User: What chemical problem does this site pose for a binder?

Advisor: The target, a reverse transcriptase zinc-binding domain-containing protein from Helianthus annuus, presents tryptophans and other greasy side chains among acidic, basic and amide groups. A binder has to cover the nonpolar surface without burying polar groups that lack partners. All structures and binding changes discussed here are a model's predictions, not observations.

User: These are the sequences, with a two-helix minibinder as the first template.

Target: MCLLCGEYEETSEHLFVGCHFAQTVWLVIEQWCKIPSMFAFSLRDILDHHNMIHGCKKKKKVFNAIAQVVLWSIWRMRNEVLYGRGSPNISKVIEEAKNMAYHWIKNRSRSLHWTWEEWCTFSMAM

Starting binder: MSEEEKEIKELERLLKYVRRQEKQMGKDAKKVLKLMENKKKDDPEAKKISKVLKKAMKDMKKVFKSMKKDLKEDIKELKKKLKKR

Modelled complex:
Amino acid sequence: MCLLCGEYEETSEHLFVGCHFAQTVWLVIEQWCKIPSMFAFSLRDILDHHNMIHGCKKKKKVFNAIAQVVLWSIWRMRNEVLYGRGSPNISKVIEEAKNMAYHWIKNRSRSLHWTWEEWCTFSMAM
Amino acid sequence: MSEEEKEIKELERLLKYVRRQEKQMGKDAKKVLKLMENKKKDDPEAKKISKVLKKAMKDMKKVFKSMKKDLKEDIKELKKKLKKR
């Protein structure tokens, strides 16, 4: 039984993609990043999706970093629930993912002085 | 210290953090798998759950590997720009 949604058997495809919890996380991330909804069926589809993003190489690399961190954050939440250190919390996953991805991407390029406010609204120039 | 040197240090700190998290997650996953192995004696469903968990661990290892690779490339690129300055 999936620890995040409690509705279906946990599989790798369910945990990261098919689960209601995961789908809600990805919906919020997609809306934040201002990209069309992903039609992903597997972890590989998510990891490869940056190749389908319209825009420059920089925008694709930004989404790639975000997607990797979100996958990691979903896994962390699942483990925290497993060890009794918390309950499923979508807002916590989103906040952790945004924080870690911001730190990574902010330090990637000196010429990109994005503020936290710009990042949170995804309004920075790319 | 220059702005580029600060950025390099922050990314190196992040890479170290990712490596530490990968190691900790591996240790935690091993504990869960041992618990499921003990329960397999009682139930075929425990075998199925253990198999799913092993697959998810392999998938997360791919995610960590990808993150480390991309961070190392970012650090290398920043160091290259610093030398050209």

What do the mutations L14H and L78I do?

Advisor: The design comes out behind in the prediction, with no reliable pose. In helix 1 of the template, Leu14 rests against target Met100, His103 and Trp104, where a more polar histidine may fit poorly. Leu78, in helix 2, only grazes the target, but the two effects cannot be separated.

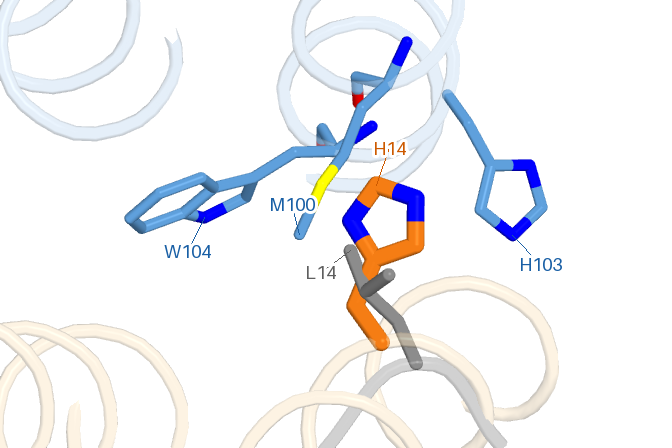
L14H laid onto the template's pose by target Met100, His103 and Trp104, with the old side chain gray, the new one orange and target residues blue. Each close-up shows one of several predicted models, with close polar atoms joined by dashes; only those that persist from model to model count as bonds in the text.

User: What about E4D with E45Y?

Advisor: This is a poorer predicted binder, and its placement is uncertain. Glu4, early in helix 1, forms a salt bridge with target Arg110, which the shorter aspartate might struggle to reach. Binder Glu45 has no lasting target contact, so contacts cannot explain the tyrosine's role.

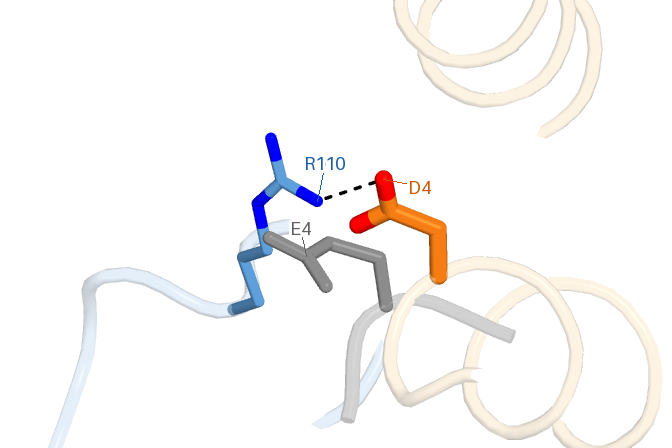
E4D beside target Arg110.

User: And A56G with M60F?

Advisor: The modelled interaction gets much weaker, and no dependable pose emerges. In helix 2, Ala56 touches target Trp75, while Met60 nestles among target Phe16, Trp72 and Trp75. Glycine tends to destabilize helices, and a rigid phenyl ring may not fit where methionine can bend.

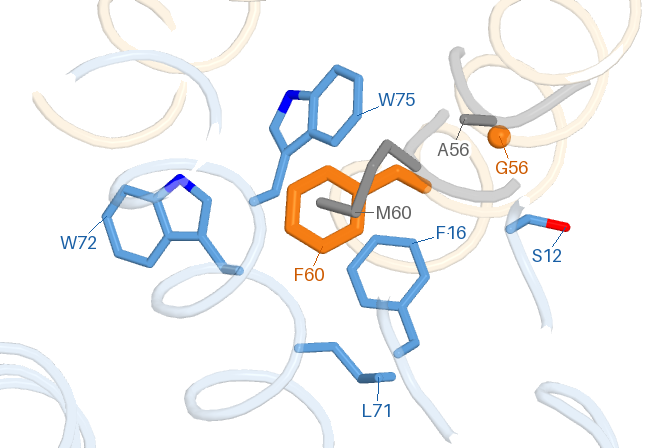
M60F and A56G with target Phe16, Trp72 and Trp75.

User: How do V32Q and D70E fare?

Advisor: The predicted effect is positive, and this becomes the template. In helix 1, Gln32 trades valine's packing against target Leu82 and Tyr83 for a hydrogen bond to target Arg78. In helix 2, Glu70 keeps aspartate's contacts with target Asn64, Gln68 and Trp104 and adds a salt bridge to target Arg108, plausibly through its extra reach. Either mutation could account for the gain.

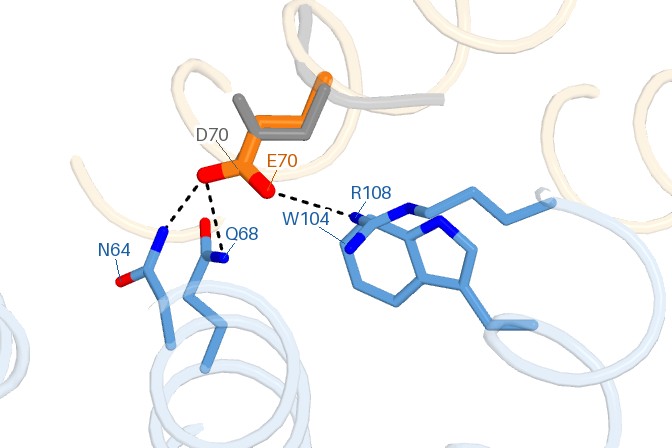
D70E among target Asn64, Gln68, Trp104 and Arg108.

User: What happens with K48N and M67F?

Advisor: The design is inferior by the score. In helix 2, Asn48 replaces lysine's salt bridge to target Glu9 with a hydrogen bond. Phe67 keeps methionine's Trp104 contact and reaches target Val69 and Met100, but binder Leu14, Met60 and Val63 each lose some packing. Despite new contacts elsewhere, the ring may disturb its neighbours' fit.

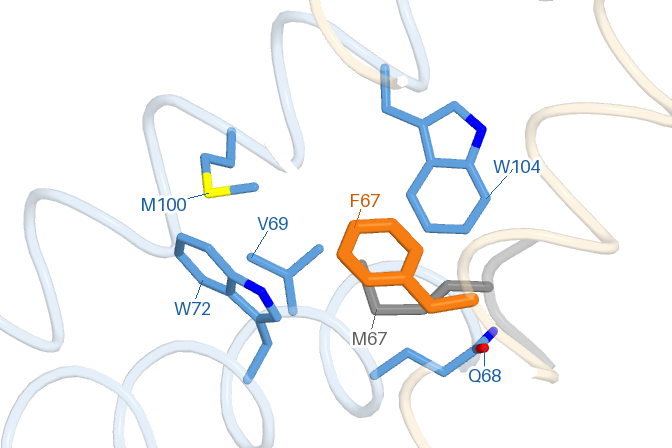
M67F near target Gln68, Val69, Met100 and Trp104.

User: What about E10D and D28E?

Advisor: This design falls far behind in the prediction and cannot be placed reliably. In helix 1, binder Glu10 hydrogen-bonds to target His103 and touches Asn107, while Asp28 lies against target Tyr83. Both mutations keep the charge but move it, which may upset local geometry.

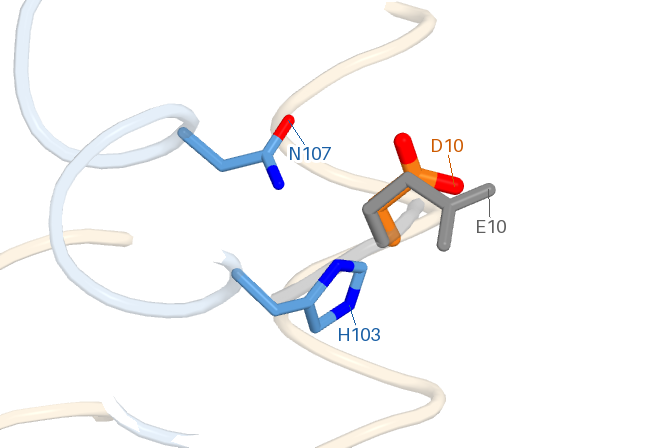
E10D laid onto the template's pose by target His103 and Asn107.

User: And Y17Q with D59L?

Advisor: The modelled interaction gets much weaker. Tyr17, in helix 1, covers target Trp72 and Met100, whereas glutamine only brushes Trp72. In helix 2, Leu59 touches target Phe16 but gives up aspartate's hydrogen bond to target Ser12. Binder Glu4 also loses its salt bridge. The new greasy contact apparently cannot offset these losses.

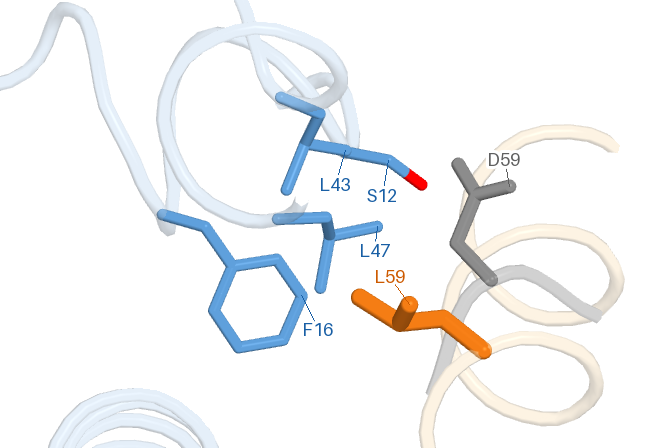
D59L near target Ser12, Phe16, Leu43 and Leu47.

User: How do V52L and L53K do?

Advisor: Their predicted effect is negative. In helix 2, Leu52 touches target Thr11 just as valine does. Lys53 gains a salt bridge to target Glu10, but puts positive charge near target Arg78, which leucine merely skims. Binder Lys48 also loses its bridge to target Glu9, and packing on target His103 thins, so the costs may outweigh the new pairing.

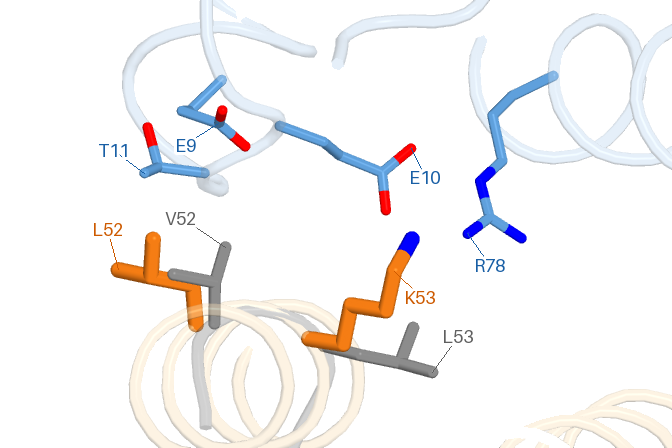
V52L and L53K with target Glu9, Glu10, Thr11 and Arg78.

User: What about M60Y and E70F?

Advisor: This is a much poorer predicted binder, without a trustworthy pose. Phenylalanine cannot reproduce Glu70's hydrogen bonds or its salt bridge to target Arg108. Tyrosine again puts a ring in binder Met60's place among the target's aromatics, where crowding is plausible.

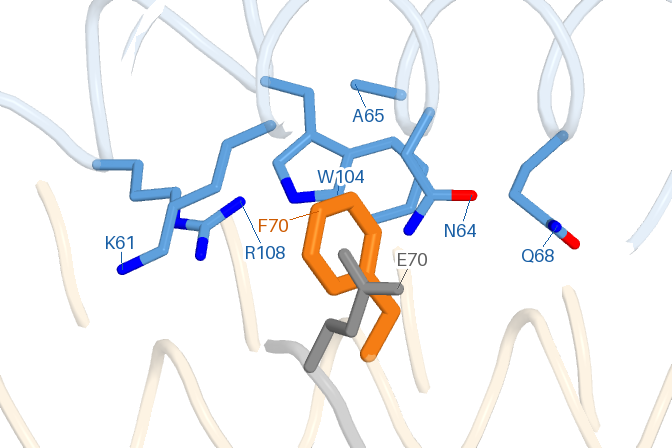
E70F by target Asn64, Gln68, Trp104 and Arg108.

User: And E10K with E70D?

Advisor: The design is far inferior by the score, and its pose is unresolved. Asp70 presumably gives up the bridge to target Arg108, yet the starting binder is modelled in place with that same residue. This casts suspicion on Lys10, which reverses the charge facing target His103, though its effect is not isolated.

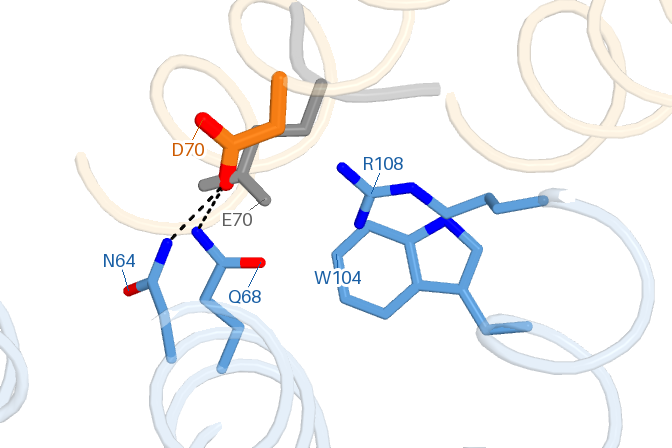
E70D by target Asn64, Gln68, Trp104 and Arg108.

User: What do M25L and E70Q do?

Advisor: The predicted effect is strongly negative, with no settled pose. Gln70 has glutamate's length but no charge to pair with target Arg108. In helix 1, Met25 leans on target Trp75, and branched leucine may sit differently against that ring.

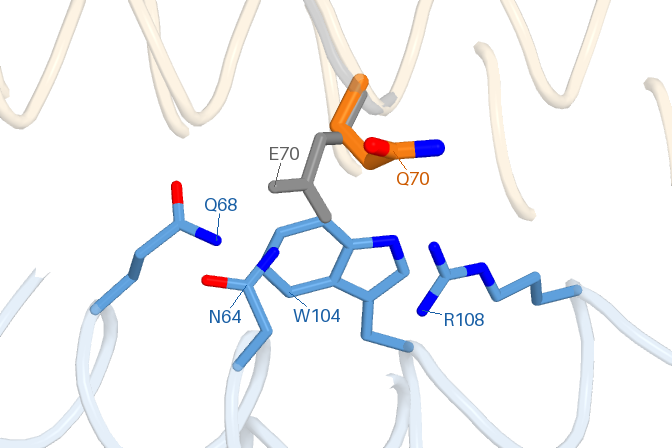
E70Q by target Asn64, Gln68, Trp104 and Arg108.

User: How about E7S and K62Q?

Advisor: The design comes out far ahead in the prediction and becomes the template. In helix 1, Glu7 lies against target Asn107 and Arg110, whereas the small Ser7 hydrogen-bonds to Asn107. In helix 2, Lys62 has no stable contact, and Gln62 lightly touches target Arg44 and Leu47. Removing positive charge near that arginine may help, but these modest changes do not fully explain so large a gain.

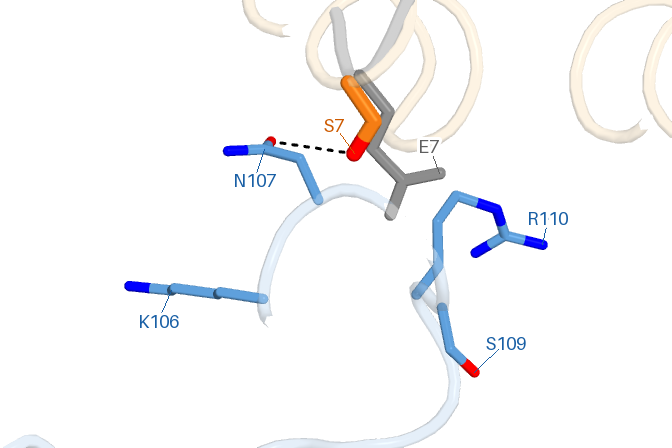
E7S near target Asn107 and Arg110.

User: And K48Y with D74F?

Advisor: The modelled interaction gets much weaker, leaving the placement in doubt. Asp74, in helix 2, hydrogen-bonds to target Trp104 and forms a salt bridge with Arg108, and phenylalanine can do neither. Binder Lys48 hardly reaches target Glu9 in this template, so losing the aspartate seems the likelier cause.

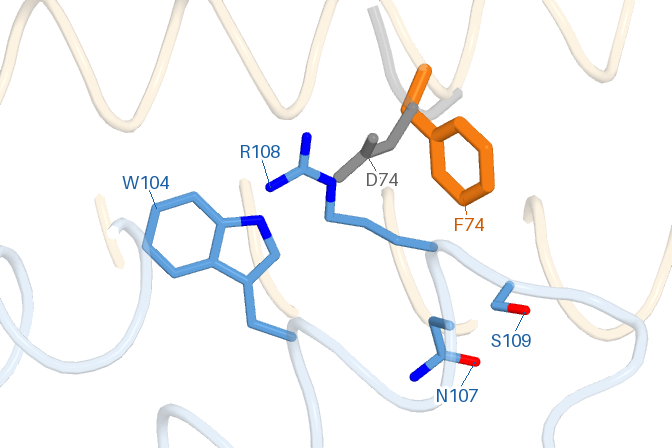
D74F beside target Trp104 and Arg108.

User: What about Y17F and V52N?

Advisor: This is a better predicted binder, and it takes over as the template. Phe17 keeps tyrosine's packing on target Trp72 and Met100, suggesting the hydroxyl is dispensable. Asn52 keeps valine's contact with target Thr11, touches target Glu10 and hydrogen-bonds to Glu9. An amide plausibly suits this acidic loop, though the credit cannot be divided.

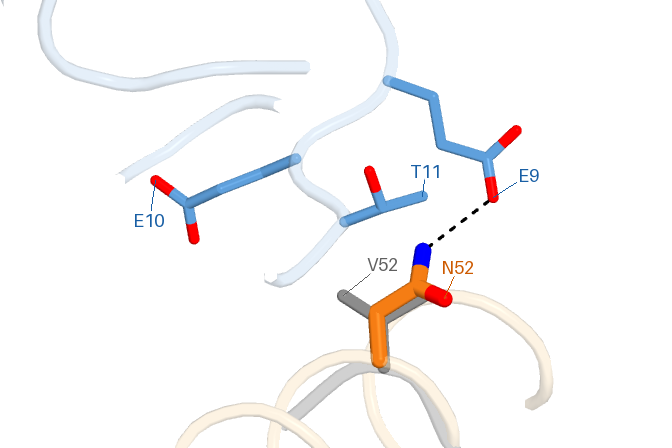
V52N against target Glu9, Glu10 and Thr11.

User: How do Q21E and K48R fare?

Advisor: The prediction is about level, so the template stays. In helix 1, Glu21 keeps glutamine's contacts with target Trp72 and turns its hydrogen bond to Arg76 into a salt bridge. Arg48 adds a bridge to target Glu9, while binder Asn52 loses contact with target Glu10. Exposed charge pairs may gain little because they compete with water.

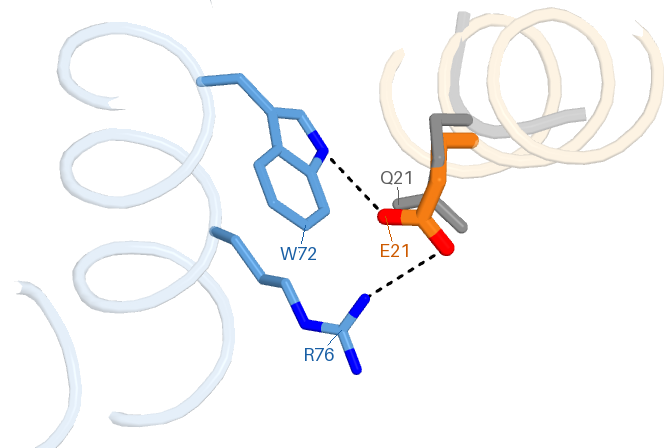
Q21E with target Trp72 and Arg76.

User: And D28L with K48R?

Advisor: The modelled interaction is essentially unchanged, and neither mutation is kept. Leu28 retains aspartate's packing and backbone hydrogen bond with target Tyr83, contacts that need no acidic side chain. Arg48 again pairs with target Glu9, and binder Glu4 with target Arg110, without net benefit.

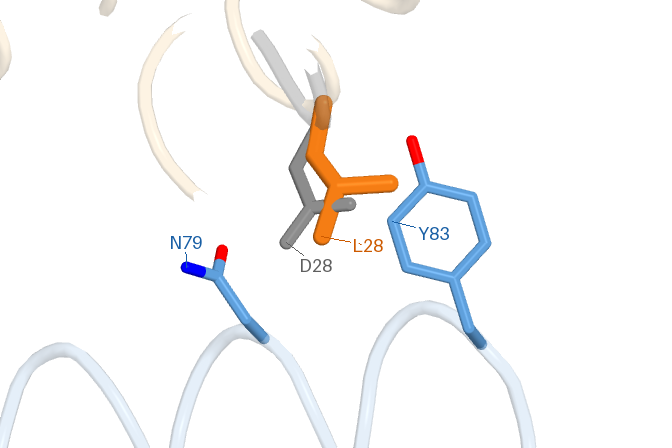
D28L beside target Asn79 and Tyr83.

User: What about E10N and F17W?

Advisor: The design roughly ties with the template by the score and is not adopted. Binder Asn10 still touches target His103 and Asn107, but its hydrogen bond shifts from the histidine to the asparagine. Trp17 covers target Trp72 and Met100 as phenylalanine does, while binder Gln21 loses its bond to target Arg76. Since asparagine is tolerated, shortness alone probably does not explain the E10D design's result.

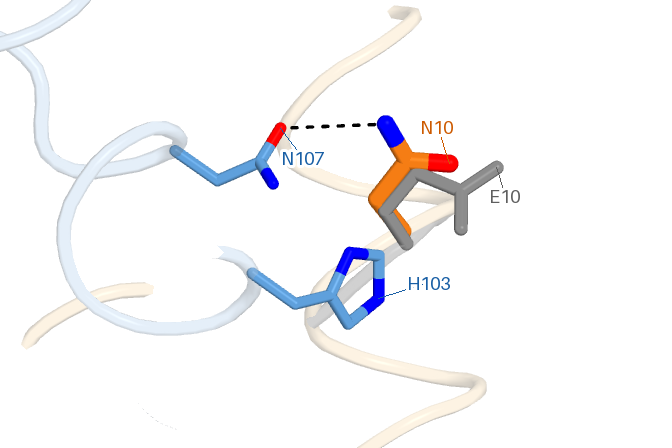
E10N with target His103 and Asn107.

User: Which design is best overall?

Advisor: It is the template carrying E7S, Y17F, V32Q, V52N, K62Q and D70E. It comes out far ahead of the start in the prediction, with a confidently modelled interface.

Final binder: MSEEEKSIKELERLLKFVRRQEKQMGKDAKKQLKLMENKKKDDPEAKKISKNLKKAMKDMKQVFKSMKKELKEDIKELKKKLKKR

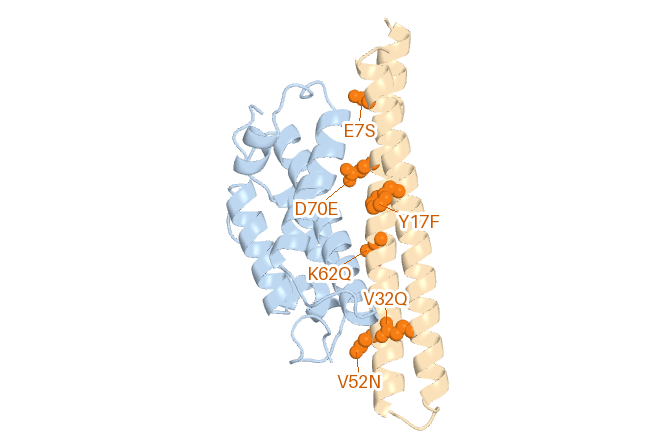
The final complex, with the target pale blue, the binder pale orange and side chains that differ from the start as orange spheres.

User: What does this target want from a binder?

Advisor: The predictions favor a nonpolar core with well-matched polar edges, though paired mutations make each assignment an inference. Binder Leu11, Leu14, Met67 and Leu71 cover target Trp104, while Met25, Ala56, Met60, Val63 and Phe64 cover the patch around target Leu43, Trp72 and Trp75. Position 17 suits an aromatic ring, and positions 60 and 67 appear to prefer flexible methionine.

At the edges, the predictions favor binder Glu70 and Asp74 facing target Arg108, and Asp59 bonding to target Ser12. They also favor neutral polar side chains at binder positions 7, 32, 52 and 62, facing target Asn107, Arg78, Glu9 and Arg44 respectively. Binder position 10 accepts glutamate or asparagine.

They argue against rings at binder positions 60, 67, 70 and 74, polar replacements at 14 and 17, glycine at 56, and lysine at 10 or 53. Extra salt bridges from positions 21 and 48 bring no clear predicted gain.